The starting design is a nanobody against 5-hydroxyisourate hydrolase from Deinococcus radiodurans.

Target: MSGHPGLTTHVLDTARGKPAAGVRVQLCRVTGDTRTPVTEAVTNSDGRTDAPLIERGSLKQGTYELTFHVADYFKGFVAAADPPFLDVVTLRFTVGDTSGHYHVPLVMTPWSYSTYRGS

Starting binder: EVQLVESGGGLVQPGGSLTLSCAASGFTISNNYMAWYRQAPGKKRELVAGILPGDRTEYMDSVKGRFTISRDNAKNSVYLQMNSLRAEDTAVYYCAAIYSKDDDESFYWGQGTLVTVSS

A model of the two together, with the target as the first chain:
Amino acid sequence: MSGHPGLTTHVLDTARGKPAAGVRVQLCRVTGDTRTPVTEAVTNSDGRTDAPLIERGSLKQGTYELTFHVADYFKGFVAAADPPFLDVVTLRFTVGDTSGHYHVPLVMTPWSYSTYRGS
Amino acid sequence: EVQLVESGGGLVQPGGSLTLSCAASGFTISNNYMAWYRQAPGKKRELVAGILPGDRTEYMDSVKGRFTISRDNAKNSVYLQMNSLRAEDTAVYYCAAIYSKDDDESFYWGQGTLVTVSS
């Protein structure tokens, strides 16, 4: 029986109503002023990464930053400003329960973003 | 089963008004991103208005001040009030939701309702 992934993301393009394919994402663990790279990925056609950002059993307590390269994704989109308003989006969050599953989605346009969990 | 059912479309003269309704079933709308998109003939689907959890709203520039998105959580419904309609507002209007199931977000779409603005 497979377990839940440790840390995952999902990127949705609400300006165009579709998954955001081809978004570069970078995950770092933060200790004081030091950022230690954990993983990098590019979102697939469904706006997900092909593998979890952190596998089950590898999740450590601490502070993380997940950075999404939004401007690069929206490059050439007619509604996007030049220069872009949003360049990169960084979500900073904490992991306390290492046995848990952390899902950190991003819904975005060239001018706005949010994260949430639905019911 | 998640369903979104639009109603209220029709033929209206320039300067007129219409109210579109979207009844949701299979999930509760209160904690989900809800939106109206439109697609004119030969054009790509585009965001018209969105409403986030906490009832913050966003609008495409061309409809600001003319269109209002709202929701009624008790009726599990979303509305688009369209005032001062113009010929370029002619399109099929789609209700959309981002709904998370098992930490997996997807877009859900209604069948669409036609709005024609013509004298």

Numbering runs sequentially along each chain, not by an antibody scheme. The binder's framework residues Tyr37, Leu47 and Trp109 rest against target Thr14, Ala15 and Gly17, while CDR3 reaches across target Leu12 toward His10, His103 and Arg48. All structures and outcomes here are computed predictions, plausible but untested by experiment. Each step edits the current lead, initially this binder.

## Step 1

What follows from Leu52Thr + Ile98Lys + Phe107Val? Leu52 grazes target Ser114, while Ile98 and Phe107 in CDR3 both cover target Leu12.

Prediction: Predicted binding is much weaker. No reliable pose emerges, though burying a lysine's charge against leucine is a plausible cause.

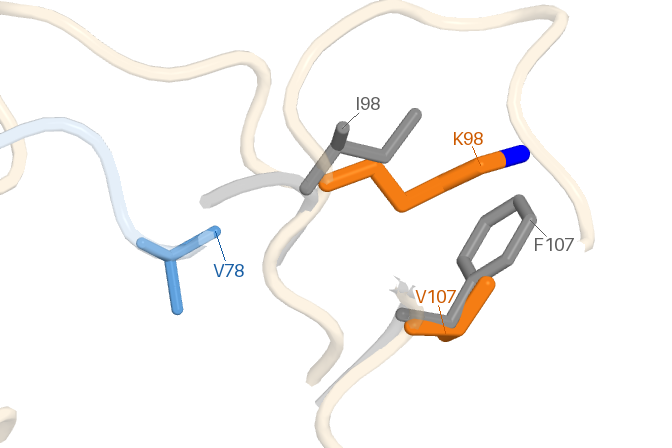
Phe107Val and Ile98Lys near target Val78, with the old binder overlaid on the new pose, old side chains gray, new ones orange and target residues blue. These views use one predicted model apiece and draw its polar contacts as dashes; the text counts only contacts that most of the models share.

## Step 2

Binder Glu105 hydrogen-bonds to target His10 and His103, and Phe107 lies against target Leu12, Thr14, Gly17 and Lys18. How does Glu105Tyr + Phe107Ser fare?

Prediction: Predicted affinity decreases sharply. The binder cannot be placed with confidence, perhaps because it lacks glutamate's hydrogen bonds.

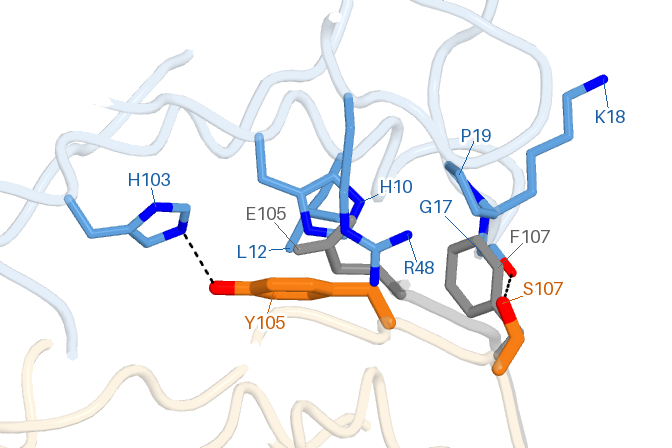
Glu105Tyr and Phe107Ser near target His10, Leu12 and His103, with the old binder overlaid on the new pose.

## Step 3

Tyr33 in CDR1 touches target Thr14, Leu52 skims target Ser114, and Ile98 meets target Leu12. What does Tyr33Leu + Leu52Pro + Ile98Trp do?

Prediction: This is expected to be a far weaker binder. Trp98 adds contacts with target His10, Val107 and Tyr116, but binder Asp104 loses its salt bridge to target Arg48. The bulky ring may displace CDR3, although the other edits could share the blame.

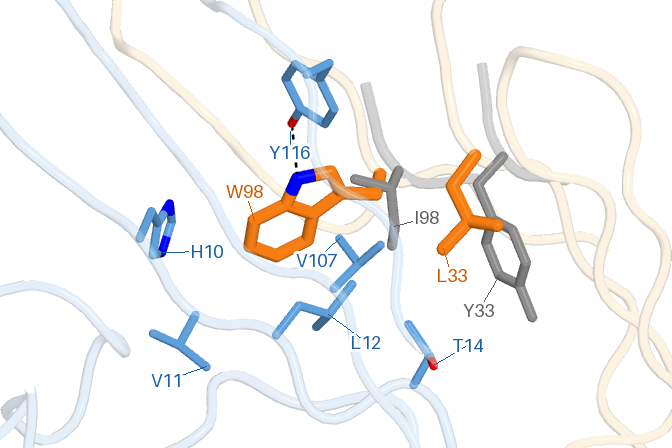
Ile98Trp and Tyr33Leu with target Leu12, Thr14, Val107 and Tyr116.

## Step 4

What about Tyr33Phe + Asp103Tyr, where Tyr33 contacts target Thr14 and Asp103 in CDR3 rests on target His101 and His103?

Prediction: Predicted binding is stronger, and this becomes the current lead. Phe33 keeps its contact. Tyr103 spans both histidines and target Gly118 and Ser119, adding hydrogen bonds through its backbone. Either this broader coverage or shedding the hydroxyl at 33 could help.

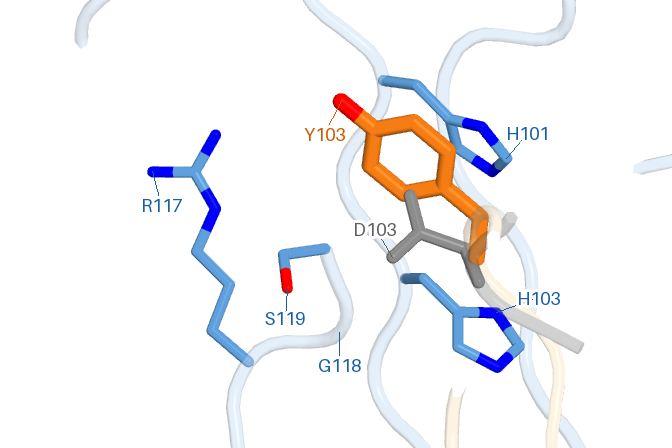
Asp103Tyr with target His101, His103, Gly118 and Ser119.

## Step 5

Leu52 in CDR2 brushes target Ser114, and Phe107 covers the target patch from Leu12 to Lys18. What comes of Leu52Gln + Phe107Thr?

Prediction: Predicted binding is essentially unchanged, so the lead stays. Thr107 hardly reaches target Leu12, suggesting that the ring is dispensable and its loss alone does not explain steps 1 and 2.

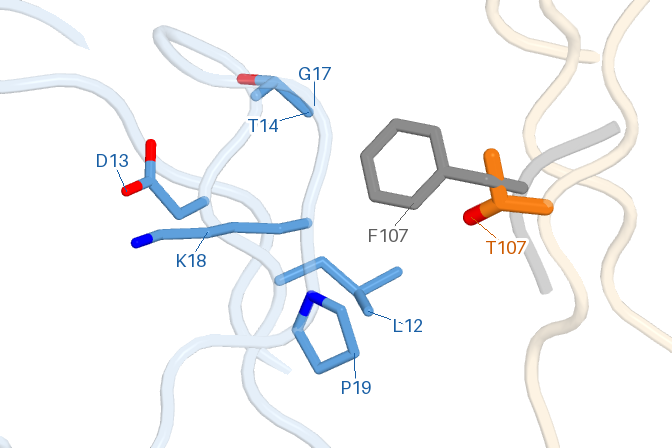
Phe107Thr with target Leu12, Thr14, Gly17 and Lys18.

## Step 6

Glu58 in CDR2 hydrogen-bonds to target Trp111 and Ser112, and Glu105 to target His10, His103 and Tyr116. How does Glu58Asn + Glu105Phe compare?

Prediction: The pair is predicted to be strongly deleterious. Phe105 lies against target His103 and Pro105, but both glutamates' side-chain hydrogen bonds vanish. Nonpolar contact apparently cannot replace them.

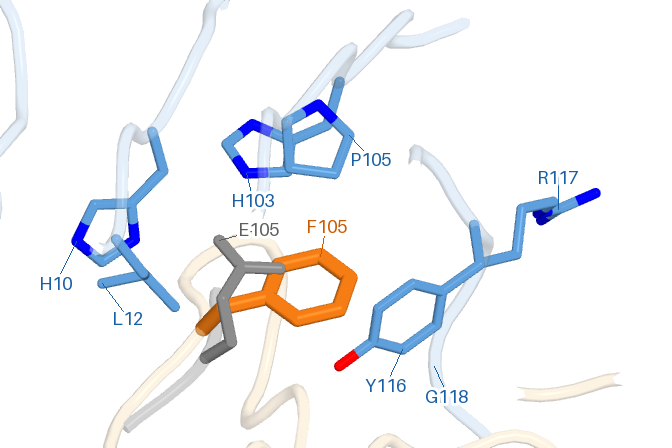
Glu105Phe with target His10, His103, Pro105 and Tyr116.

## Step 7

Phe33 touches target Thr14, Tyr103 spans the target's histidines and C-terminus, and Ser106 has no lasting contact. What does Phe33Tyr + Tyr103Asp + Ser106Ala change?

Prediction: Predicted binding is reduced. Asp103 holds only a hydrogen bond to target Ser119. Undoing step 4 probably accounts for the loss.

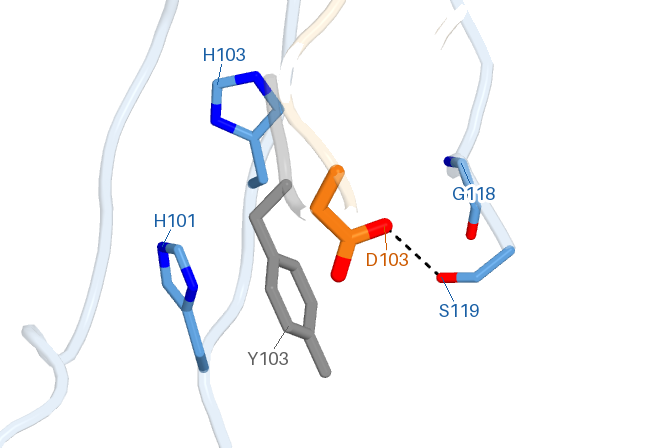
Tyr103Asp with target His101, His103 and Ser119.

## Step 8

How does Leu52Tyr + Lys101Arg + Ser106Lys perform? Leu52 and Lys101 only graze target Ser114 and Ser119, respectively, and Ser106 has no steady partner.

Prediction: Predicted affinity increases slightly, and all three edits carry forward. Tyr52 settles against target Ser114 while the other two make no lasting contact, so the ring's longer reach is the likeliest explanation.

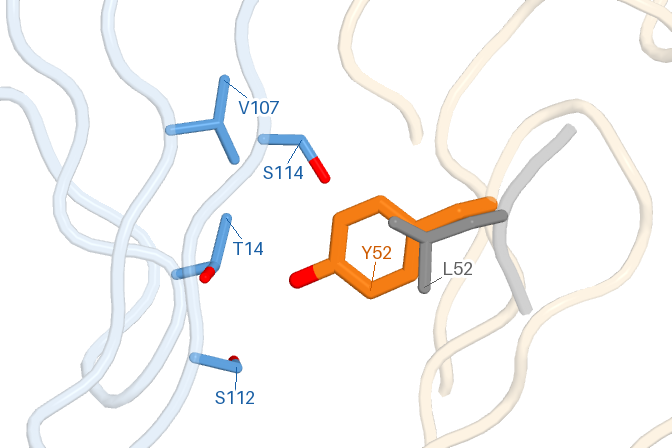
Leu52Tyr with target Thr14, Val107 and Ser114.

## Step 9

Asn32 in CDR1 lacks a steady partner, whereas Asp104 in CDR3 forms a salt bridge with target Arg48. What does Asn32His + Asp104Asn do?

Prediction: The pair is predicted to be neutral and is not kept. Asn104 hydrogen-bonds to the arginine, which may compensate for the lost charge.

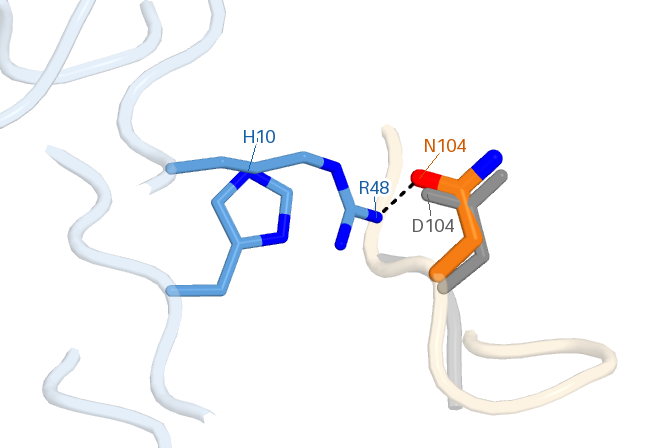
Asp104Asn with target His10 and Arg48.

## Step 10

What happens with Ser30Lys + Asp104Asn, which alters the same salt bridge and a CDR1 serine with no stable contact?

Prediction: Predicted affinity is about level, and the lead stands. Asn104 again bonds to target Arg48, seemingly an adequate substitute, while Lys30 finds no partner.

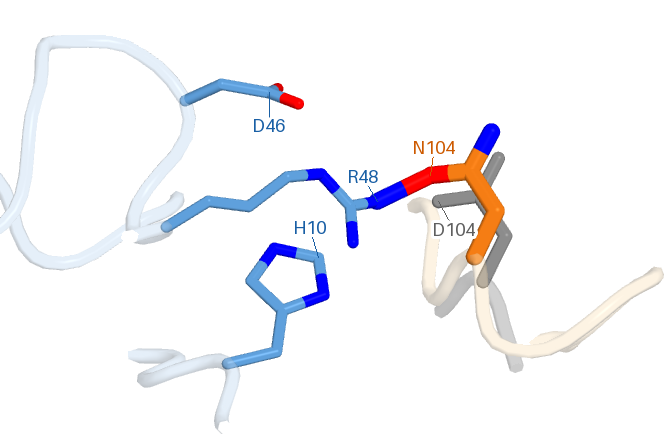
Asp104Asn with target His10, Asp46 and Arg48.

## Step 11

Tyr52 rests on target Ser114, and Tyr103 on target His101, His103, Gly118 and Ser119. What is the effect of Tyr52Leu + Tyr103Asp?

Prediction: Predicted binding is about the same, and the lead is retained. This time Asp103 stays against target His103 and hydrogen-bonds to target His101 and Ser119. Polar contacts can apparently replace the ring, hinting that Phe33 matters in steps 4 and 7.

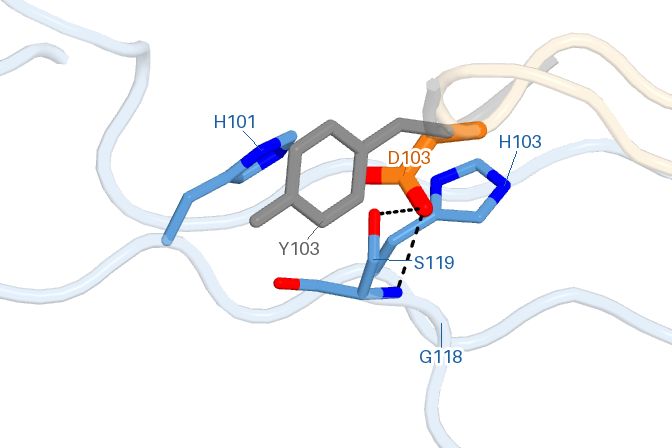
Tyr103Asp with target His101, His103, Gly118 and Ser119.

## Step 12

How does Arg101Lys + Tyr103Asn + Asp104Asn fare? Arg101 has no steady contact, Tyr103 covers the target's histidines and C-terminus, and Asp104 pairs with target Arg48.

Prediction: These edits are predicted to be neutral and are set aside. Asn103 keeps tyrosine's partners and Asn104 bonds to the arginine, which likely preserves the fit.

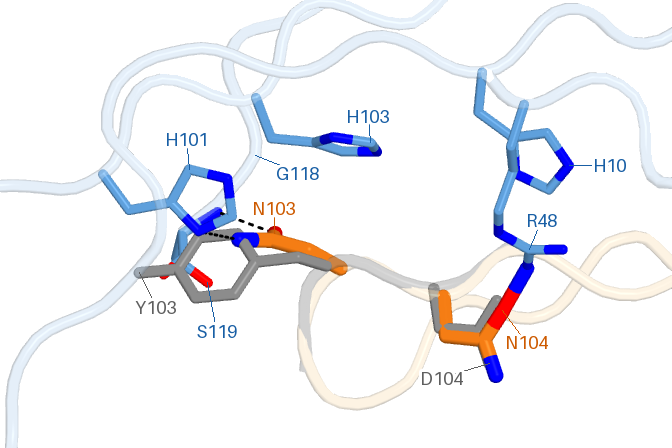
Tyr103Asn and Asp104Asn with target Arg48, His101, His103 and Ser119.

## Step 13

Neither Ser30 in CDR1 nor Pro53 in CDR2 steadily touches the target. What follows from Ser30Lys + Pro53Arg?

Prediction: Predicted binding is improved, making this the current lead. Arg53 lies against target Tyr116, and neighbouring Tyr52 gains a hydrogen bond to target Thr14 and contact with target Val107. Arginine's long, flat-ended side chain suits an aromatic ring and probably drives the gain, since Lys30 remains unengaged, as in step 10.

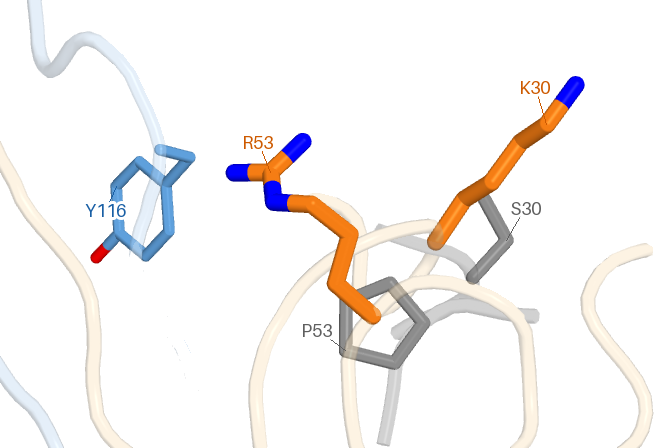
Pro53Arg and Ser30Lys with target Tyr116.

## Step 14

Arg101 now skims target Ser119, Tyr103 covers the target's C-terminus, and Glu105 bonds to target His10 and His103. What does Arg101Ser + Tyr103Ser + Glu105His bring?

Prediction: Predicted binding is far weaker. Neither serine holds the target, and His105 touches target His10 and Arg48 without reproducing glutamate's bonds to the histidines. Losses at both 103 and 105 plausibly contribute.

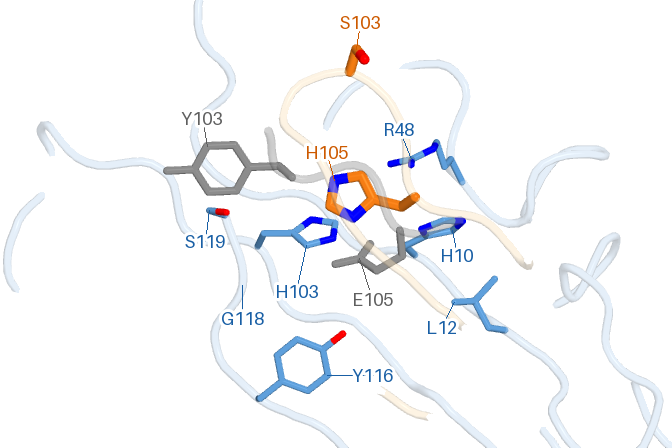
Glu105His and Tyr103Ser with target His10, Arg48, His103 and Ser119.

## Step 15

What comes of Lys30Arg + Tyr103Gly + Asp104Asn? Lys30 is unengaged, Tyr103 spans the target's histidines and C-terminus, and Asp104 pairs with target Arg48.

Prediction: This is expected to be a weaker binder. Gly103 makes only a backbone hydrogen bond to target Arg48. Since Asp104Asn is tolerated elsewhere, the missing side chain at 103 is the likely cause.

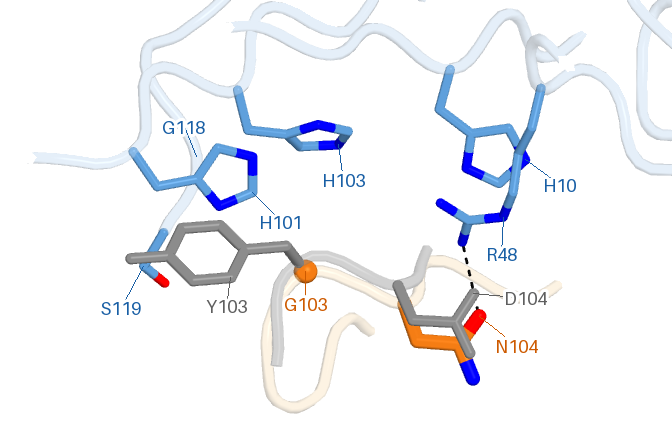
Tyr103Gly and Asp104Asn with target Arg48, His101, His103 and Ser119.

## What the predictions favor

The best design comes from step 13, with predicted binding far stronger than at the start. It carries Ser30Lys + Tyr33Phe + Leu52Tyr + Pro53Arg + Lys101Arg + Asp103Tyr + Ser106Lys.

Final binder: EVQLVESGGGLVQPGGSLTLSCAASGFTIKNNFMAWYRQAPGKKRELVAGIYRGDRTEYMDSVKGRFTISRDNAKNSVYLQMNSLRAEDTAVYYCAAIYSRDYDEKFYWGQGTLVTVSS

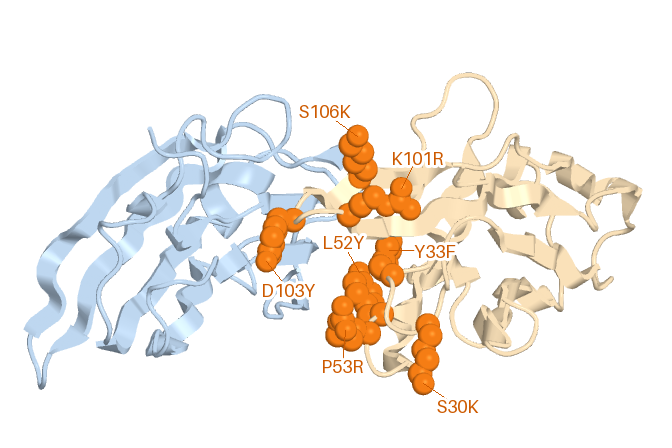
The final complex, with the target pale blue, the binder pale orange and side chains that differ from the start as orange spheres.

The predictions favor Glu105 bonded to target His10 and His103, beside a compact, nonpolar Ile98 over target Leu12. Binder position 103 should reach the target's histidines and C-terminus, as tyrosine does and asparagine or sometimes aspartate can. Position 104 accepts aspartate or asparagine opposite target Arg48. Around these, the favored arrangement places Phe33 and Tyr52 at target Thr14, Arg53 on target Tyr116, and Glu58 near target Trp111 and Ser112. Phe107 appears replaceable despite its broad contact.

Although these edits are only tested in combination, the predictions argue against aromatic rings at binder position 105, lysine or tryptophan at 98, and glycine or serine at 103.